User: The target is a tetratricopeptide repeat-containing protein from Bacillota.

Target sequence: MFFFKKKNQPTETVASITKTEVVGPDLRIRVEQLKNELEVANGDLRLQILNELGSKSFVLQETDAAIQYYEMSIQENRTLGKAYTDLLKLYNIKRKEAVNSKNDEQLQQYLSKIDDLMKLSKDVIRGLD

Starting minibinder sequence: GKEEAEKLAKKYAELAKYYMKKGKKDLSYFLAAASIFLGMAAETEDPETRKELVDLAEEIVRHFRRRAQ

Backbone model:
């Protein structure tokens, strides 16, 4: 986003992964740094790192890694937040790929994973009641 | 039907964007999840599966709306 230059930092974050983020050596270096940090992280910091690894893995087009990191995040924090929403998007992408390529094994796999997320939603909603 | 589910999916996606910009992340994430389920419902041929997806999306939105008051 070129016209945001100098605006101040939104940046950081936002920095944010956008559709225009370029894959390059710096992104891969950051993923490796995050993997190292993950080994010793706990609590909210660990969840933040898992979510960032998920997002950056997606930018790198490493969809399976993105799913794995988001699945780890959900296992450790069963809520309807960012990781849940992104994971649901990723499962739906994989389901559509399986339909288009007529990959029945992948289709059944991701239909089952989507069903698991539907059950998680019901559990969370009923637990909030 | 399929057309109504797609309309609702788009509506909740736009509301999720609106609430994210307002800093109400929890409400935004509930609406985003509901939107995705409705998009799946719009693509589903089986009427029972479509109904289940629509019902879940509506339950998510209704439950969170009560909490937002």

Model: All structures and mutation effects described here come from computational predictions, not measurements.

User: Take the starting binder as the template. Explain what p.Glu43Leu does to its binding.

Model: It is predicted to impair binding severely. Glu43, on the binder's second helix, forms salt bridges with target Arg95 and Lys96. Leucine has no charge to offer them, and the candidate finds no reliable placement on the target, which suggests that this charge pairing anchors the interface.

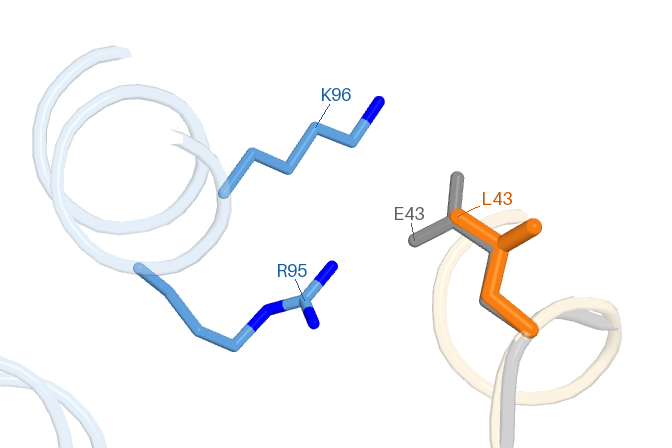
The p.Glu43Leu candidate overlaid on the template's pose, with the old side chain gray, the new one orange, and target Arg95 and Lys96 blue. These views use one predicted model apiece and draw its polar contacts as dashes; the text counts only contacts that most of the models share.

User: Up, down, or flat: how does p.Tyr29Asp affect binding?

Model: Down, in the prediction. Tyr29, on binder helix 2, rests against target Gly81 and Lys82. Aspartate touches target Leu80 and Gly81 instead, and binder Met40 loses contact with target Asn92. A short, charged side chain probably covers this patch less well than the broad ring.

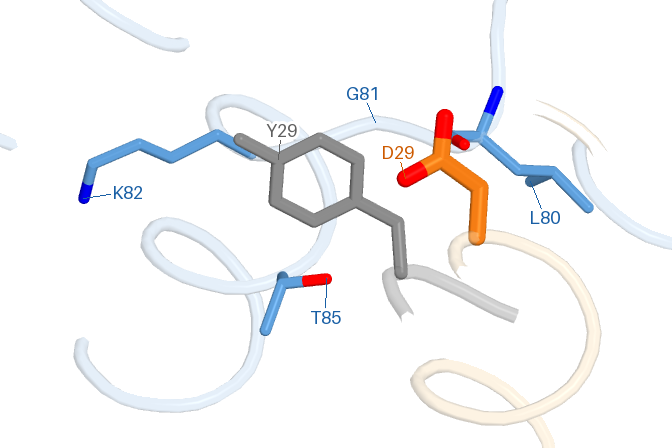
Binder mutation p.Tyr29Asp beside target Leu80, Gly81, Lys82 and Thr85.

User: What does p.Tyr29Leu do to affinity for the target?

Model: It sharply reduces predicted affinity. Where tyrosine lies against target Gly81 and Lys82, leucine yields no dependable complex. Hydrophobicity alone seems insufficient here, and the ring's shape or its hydroxyl may matter.

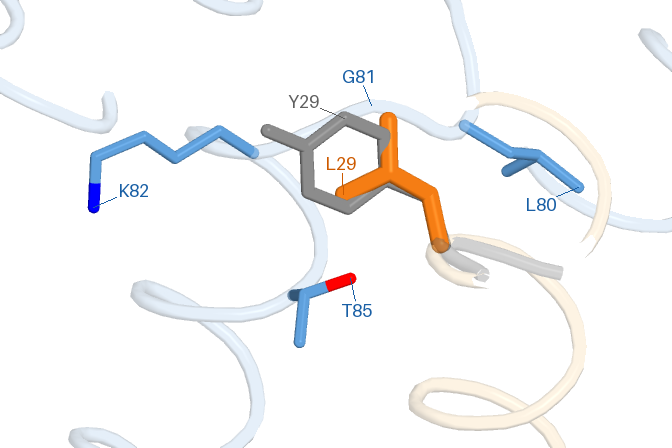
The p.Tyr29Leu candidate overlaid on the template's pose, near target Leu80, Gly81, Lys82 and Thr85.

User: Explain the effect of p.Phe37Ile on binding.

Model: It leaves predicted binding about unchanged, so the template stays. Isoleucine on helix 2 meets target Leu88 and Met118 just as phenylalanine does, suggesting that an aliphatic side chain can serve here too. Other contacts rearrange: target Met118, for example, gains binder Met40 as a partner and loses binder Glu52.

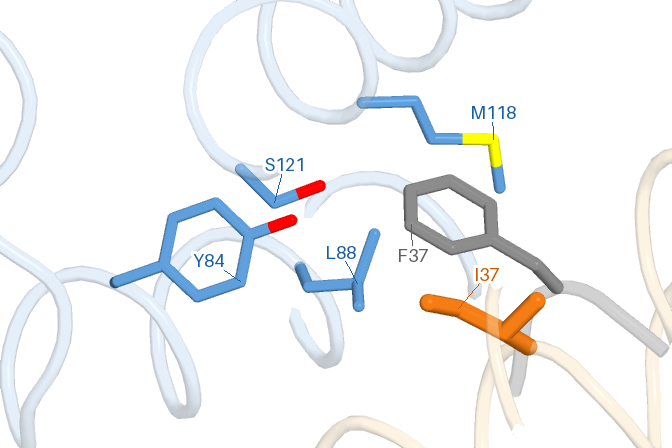
Binder mutation p.Phe37Ile among target Tyr84, Leu88, Met118 and Ser121.

User: Is binding up, down, or flat with p.Met40Gly/p.His63Glu?

Model: Far down, as modelled. Binder Met40, on helix 2, contacts target Leu88, Asn92 and Ile114. Binder His63, on helix 3, touches target Ile125 and Leu128 and hydrogen-bonds to the former's backbone. The candidate has no convincing bound arrangement. Glycine removes a side chain and can loosen a helix, while glutamate puts charge beside hydrophobic residues, so either could be responsible.

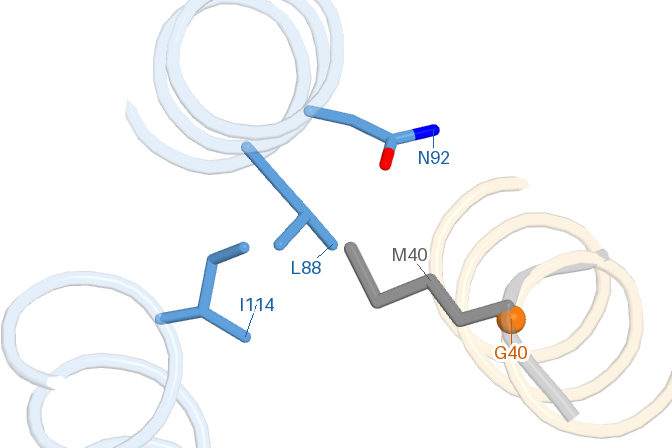
The p.Met40Gly site overlaid on the template's pose, with target Leu88, Asn92 and Ile114.

User: What happens to affinity with p.Ala33Leu?

Model: Computed affinity drops steeply. Ala33, on binder helix 2, sits against target Tyr84, and with leucine the binder no longer docks reliably. The likely reason is too little room for so large a side chain.

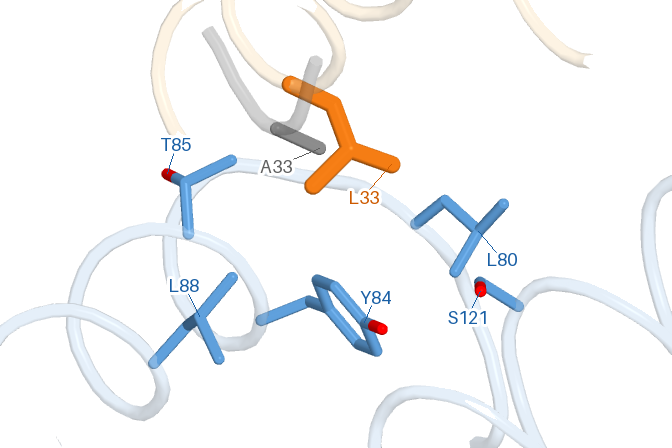
Binder mutation p.Ala33Leu with target Leu80, Tyr84, Thr85, Leu88 and Ser121.

User: Explain what p.Ile36Glu does to binding.

Model: Binding is expected to stay about the same, and the mutation is not kept. Glutamate preserves this helix 2 position's contacts with target Leu88 and Lys89, while binder Phe30 gains one with target Leu128. The site may be exposed enough to accept a charge, though no salt bridge to the lysine appears.

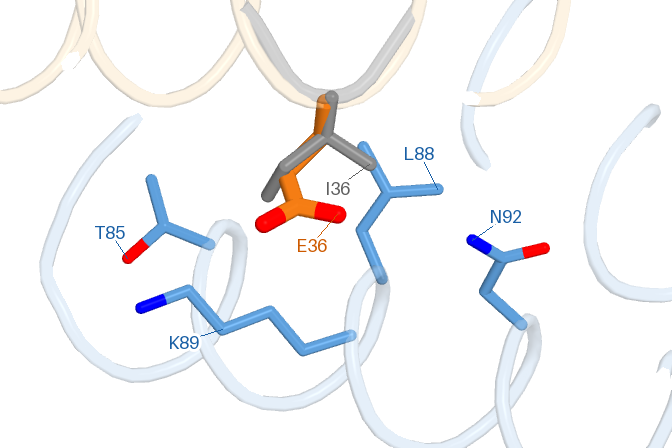
Binder mutation p.Ile36Glu beside target Thr85, Leu88, Lys89 and Asn92.

User: Up, down, or flat for p.Met40Ser/p.His63Tyr?

Model: Down by a large margin, according to the prediction, with no trustworthy complex. Serine is probably too short to replace methionine against target Leu88 and Ile114, and tyrosine may not reproduce histidine's hydrogen bond to the backbone of target Ile125. The two effects cannot be separated.

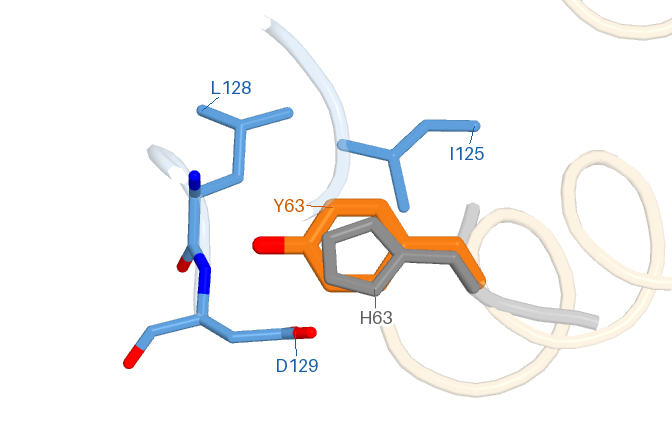
The p.His63Tyr site overlaid on the template's pose, with target Ile125, Leu128 and Asp129.

User: What does p.Phe30Ile/p.His63Ile do to affinity?

Model: It greatly reduces modelled affinity. In the template, Phe30 on helix 2 leans on target Leu80, and His63 meets target Ile125 and Leu128. The candidate's placement is uncertain. An isoleucine side chain cannot make histidine's hydrogen bond, and its branching near the backbone may fit either site poorly, but neither mutation can be singled out.

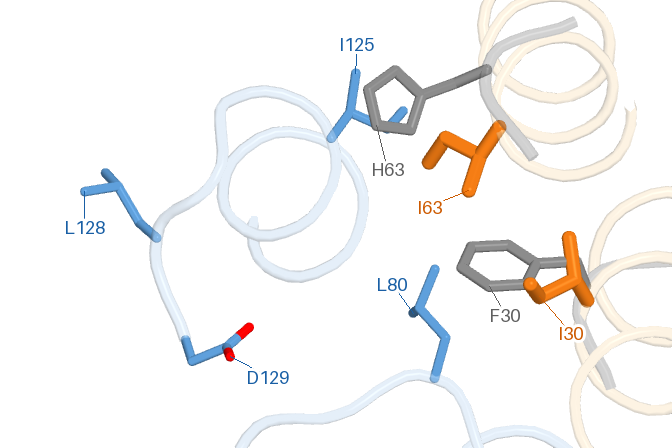
Binder mutations p.Phe30Ile/p.His63Ile with target Leu80, Ile125, Leu128 and Asp129.

User: Explain how p.Glu59Leu/p.Ile60Arg affects binding.

Model: It strongly impairs predicted binding. Binder Glu59 and Ile60, neighbours on helix 3, both touch target Ile125, and the candidate settles into no clear binding mode. Forcing a long, charged arginine against that hydrophobic residue is a plausible cause, although the leucine may contribute.

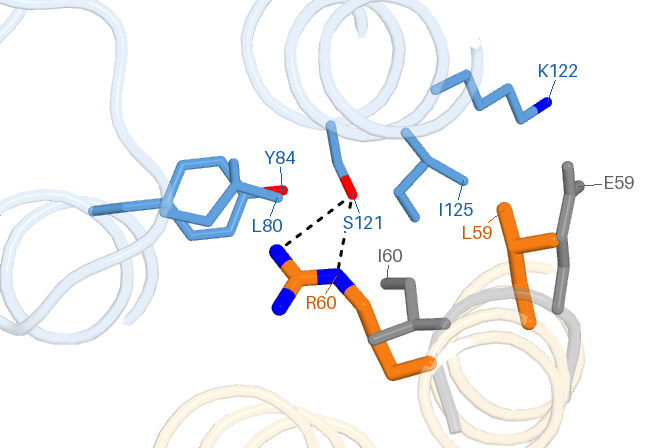
Binder mutations p.Glu59Leu/p.Ile60Arg with target Leu80, Tyr84, Ser121, Lys122 and Ile125.

User: Does p.Ile60Tyr send binding up, down, or leave it flat?

Model: Far down, by prediction. Replacing the isoleucine that meets target Ile125 is enough by itself to lose a credible complex. Tyrosine, like arginine, is larger and more polar, so the site appears to favor a compact hydrophobic residue.

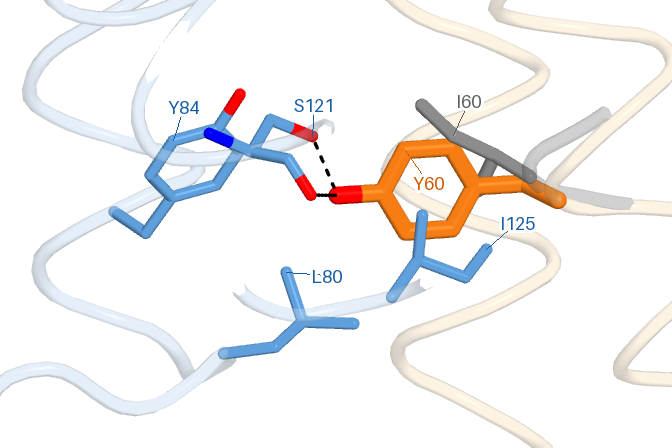
Binder mutation p.Ile60Tyr among target Leu80, Tyr84, Ser121 and Ile125.

User: What does p.Thr49Arg do to affinity?

Model: It raises predicted affinity greatly, and this candidate becomes the template. Thr49, on binder helix 3, has no consistent contact with the target. Arginine forms a salt bridge with target Asp115 and lies against target Met118. Its length and positive charge apparently engage an acidic residue that threonine cannot reach.

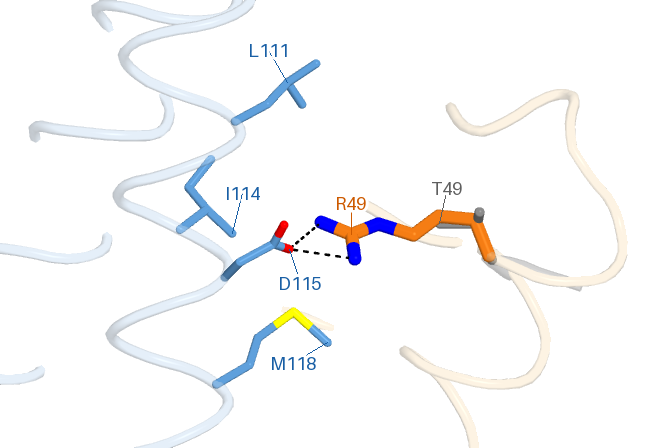
Binder mutation p.Thr49Arg with target Leu111, Ile114, Asp115 and Met118.

User: Explain what p.Glu59Ile does to this template's binding.

Model: It leaves computed binding essentially unchanged, so Glu59 stays. In this template, the glutamate touches target Ile125 and forms a salt bridge with target Arg126. Isoleucine keeps only the Ile125 contact. Either that bridge adds little, as is common for exposed ion pairs, or hydrophobic contact makes up for it.

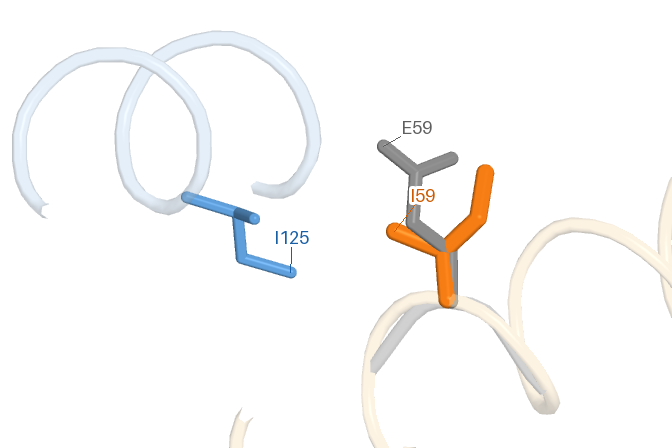
Binder mutation p.Glu59Ile beside target Ile125, with the template overlaid on the candidate's pose.

User: Up, down, or flat: how does p.Phe30Leu/p.Ile36Leu affect binding?

Model: Up, in the prediction, and both mutations join Arg49 in the template. Binder Leu30 still touches target Leu80, and binder Leu36 still meets target Leu88 and Lys89, so these contacts do not explain the gain. Leucine may fit more comfortably or stabilize helix 2, but neither mutation can take the credit alone.

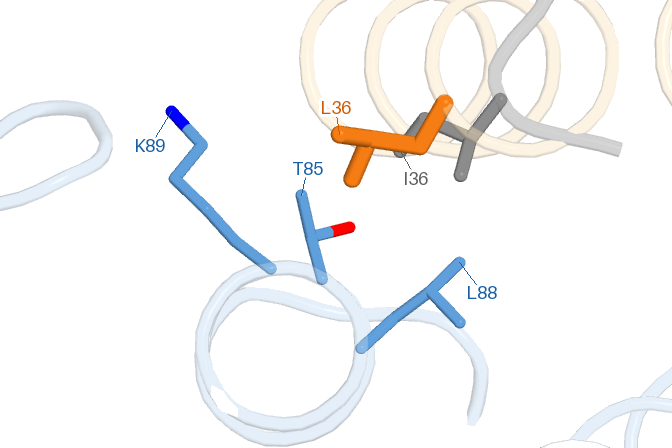
Binder mutation p.Ile36Leu beside target Thr85, Leu88 and Lys89.

User: How does affinity respond to p.Met40Ser/p.Arg49Asn?

Model: Expected affinity falls sharply, and the template stands. Where binder Met40 spans target Leu88, Asn92 and Ile114, serine only grazes Asn92. Asparagine gives up the salt bridge to target Asp115 and finds no lasting partner. The binder shifts, bringing its Phe37 against target Tyr84 and its His63 into a hydrogen bond with target Asp129, but these gains seem unable to offset the combined losses.

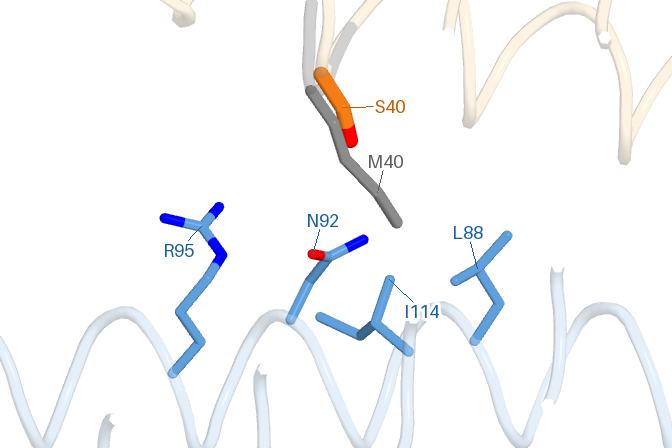
Binder mutation p.Met40Ser with target Leu88, Asn92, Arg95 and Ile114.

User: Explain what p.Ala33Val/p.Met40Leu does to binding.

Model: Predicted binding is about the same, so neither mutation is carried forward. Valine keeps alanine's contact with target Tyr84. Leucine retains target Ile114 but trades target Leu88 and Asn92 for Arg95. Elsewhere, binder Arg49 regains contact with target Met118, while binder Ile60 loses target Ile125. These conservative hydrophobic replacements appear tolerable, at least together.

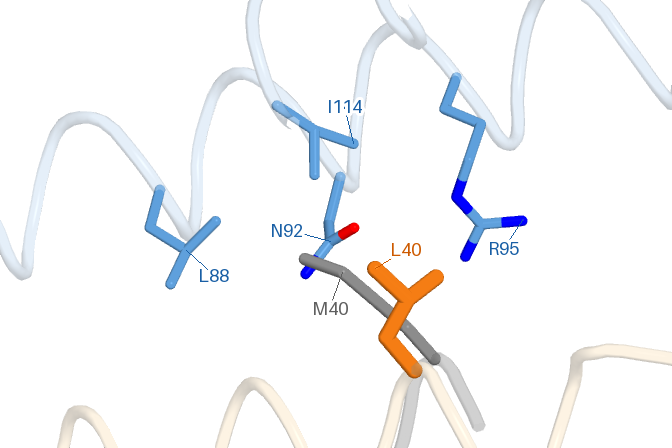
Binder mutation p.Met40Leu with target Leu88, Asn92, Arg95 and Ile114.

User: Which candidate ranks best overall?

Model: The one carrying p.Phe30Leu/p.Ile36Leu/p.Thr49Arg, which is predicted to bind far better than the starting binder and has a confidently modelled interface.

Its sequence is: GKEEAEKLAKKYAELAKYYMKKGKKDLSYLLAAASLFLGMAAETEDPERRKELVDLAEEIVRHFRRRAQ

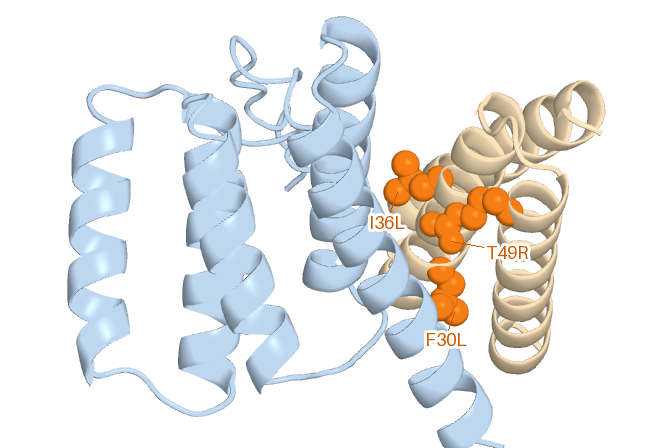
The whole complex, with the target pale blue, the binder pale orange, and the side chains changed by p.Phe30Leu/p.Ile36Leu/p.Thr49Arg as orange spheres.

User: What does this target want from a binder?

Model: The predictions favor a largely hydrophobic face on helices 2 and 3, bordered by complementary charges. The best-supported charges are an acid at binder position 43, facing target Arg95 and Lys96, and arginine at 49, reaching target Asp115. Binder Glu59's bridge to target Arg126 looks dispensable, and binder Arg66's bridge to target Asp129 is untested.

Along helix 2, they favor tyrosine at 29 over target Gly81 and Lys82, a small residue at 33 against target Tyr84, and leucines together at 30 and 36. Binder position 37 accepts phenylalanine or isoleucine against target Leu88 and Met118, and 40 appears to suit methionine or leucine near target Ile114. Along helix 3, binder Leu53 and Leu56, neither of them varied, cover target Met118, while binder Ile60 and His63 meet target Ile125.

The predictions argue against leucine at binder positions 29, 33 or 43, aspartate at 29, and bulky, polar residues at 60. Shrinking binder Met40 to glycine or serine and replacing binder His63 also look risky, though that evidence comes only from paired mutations.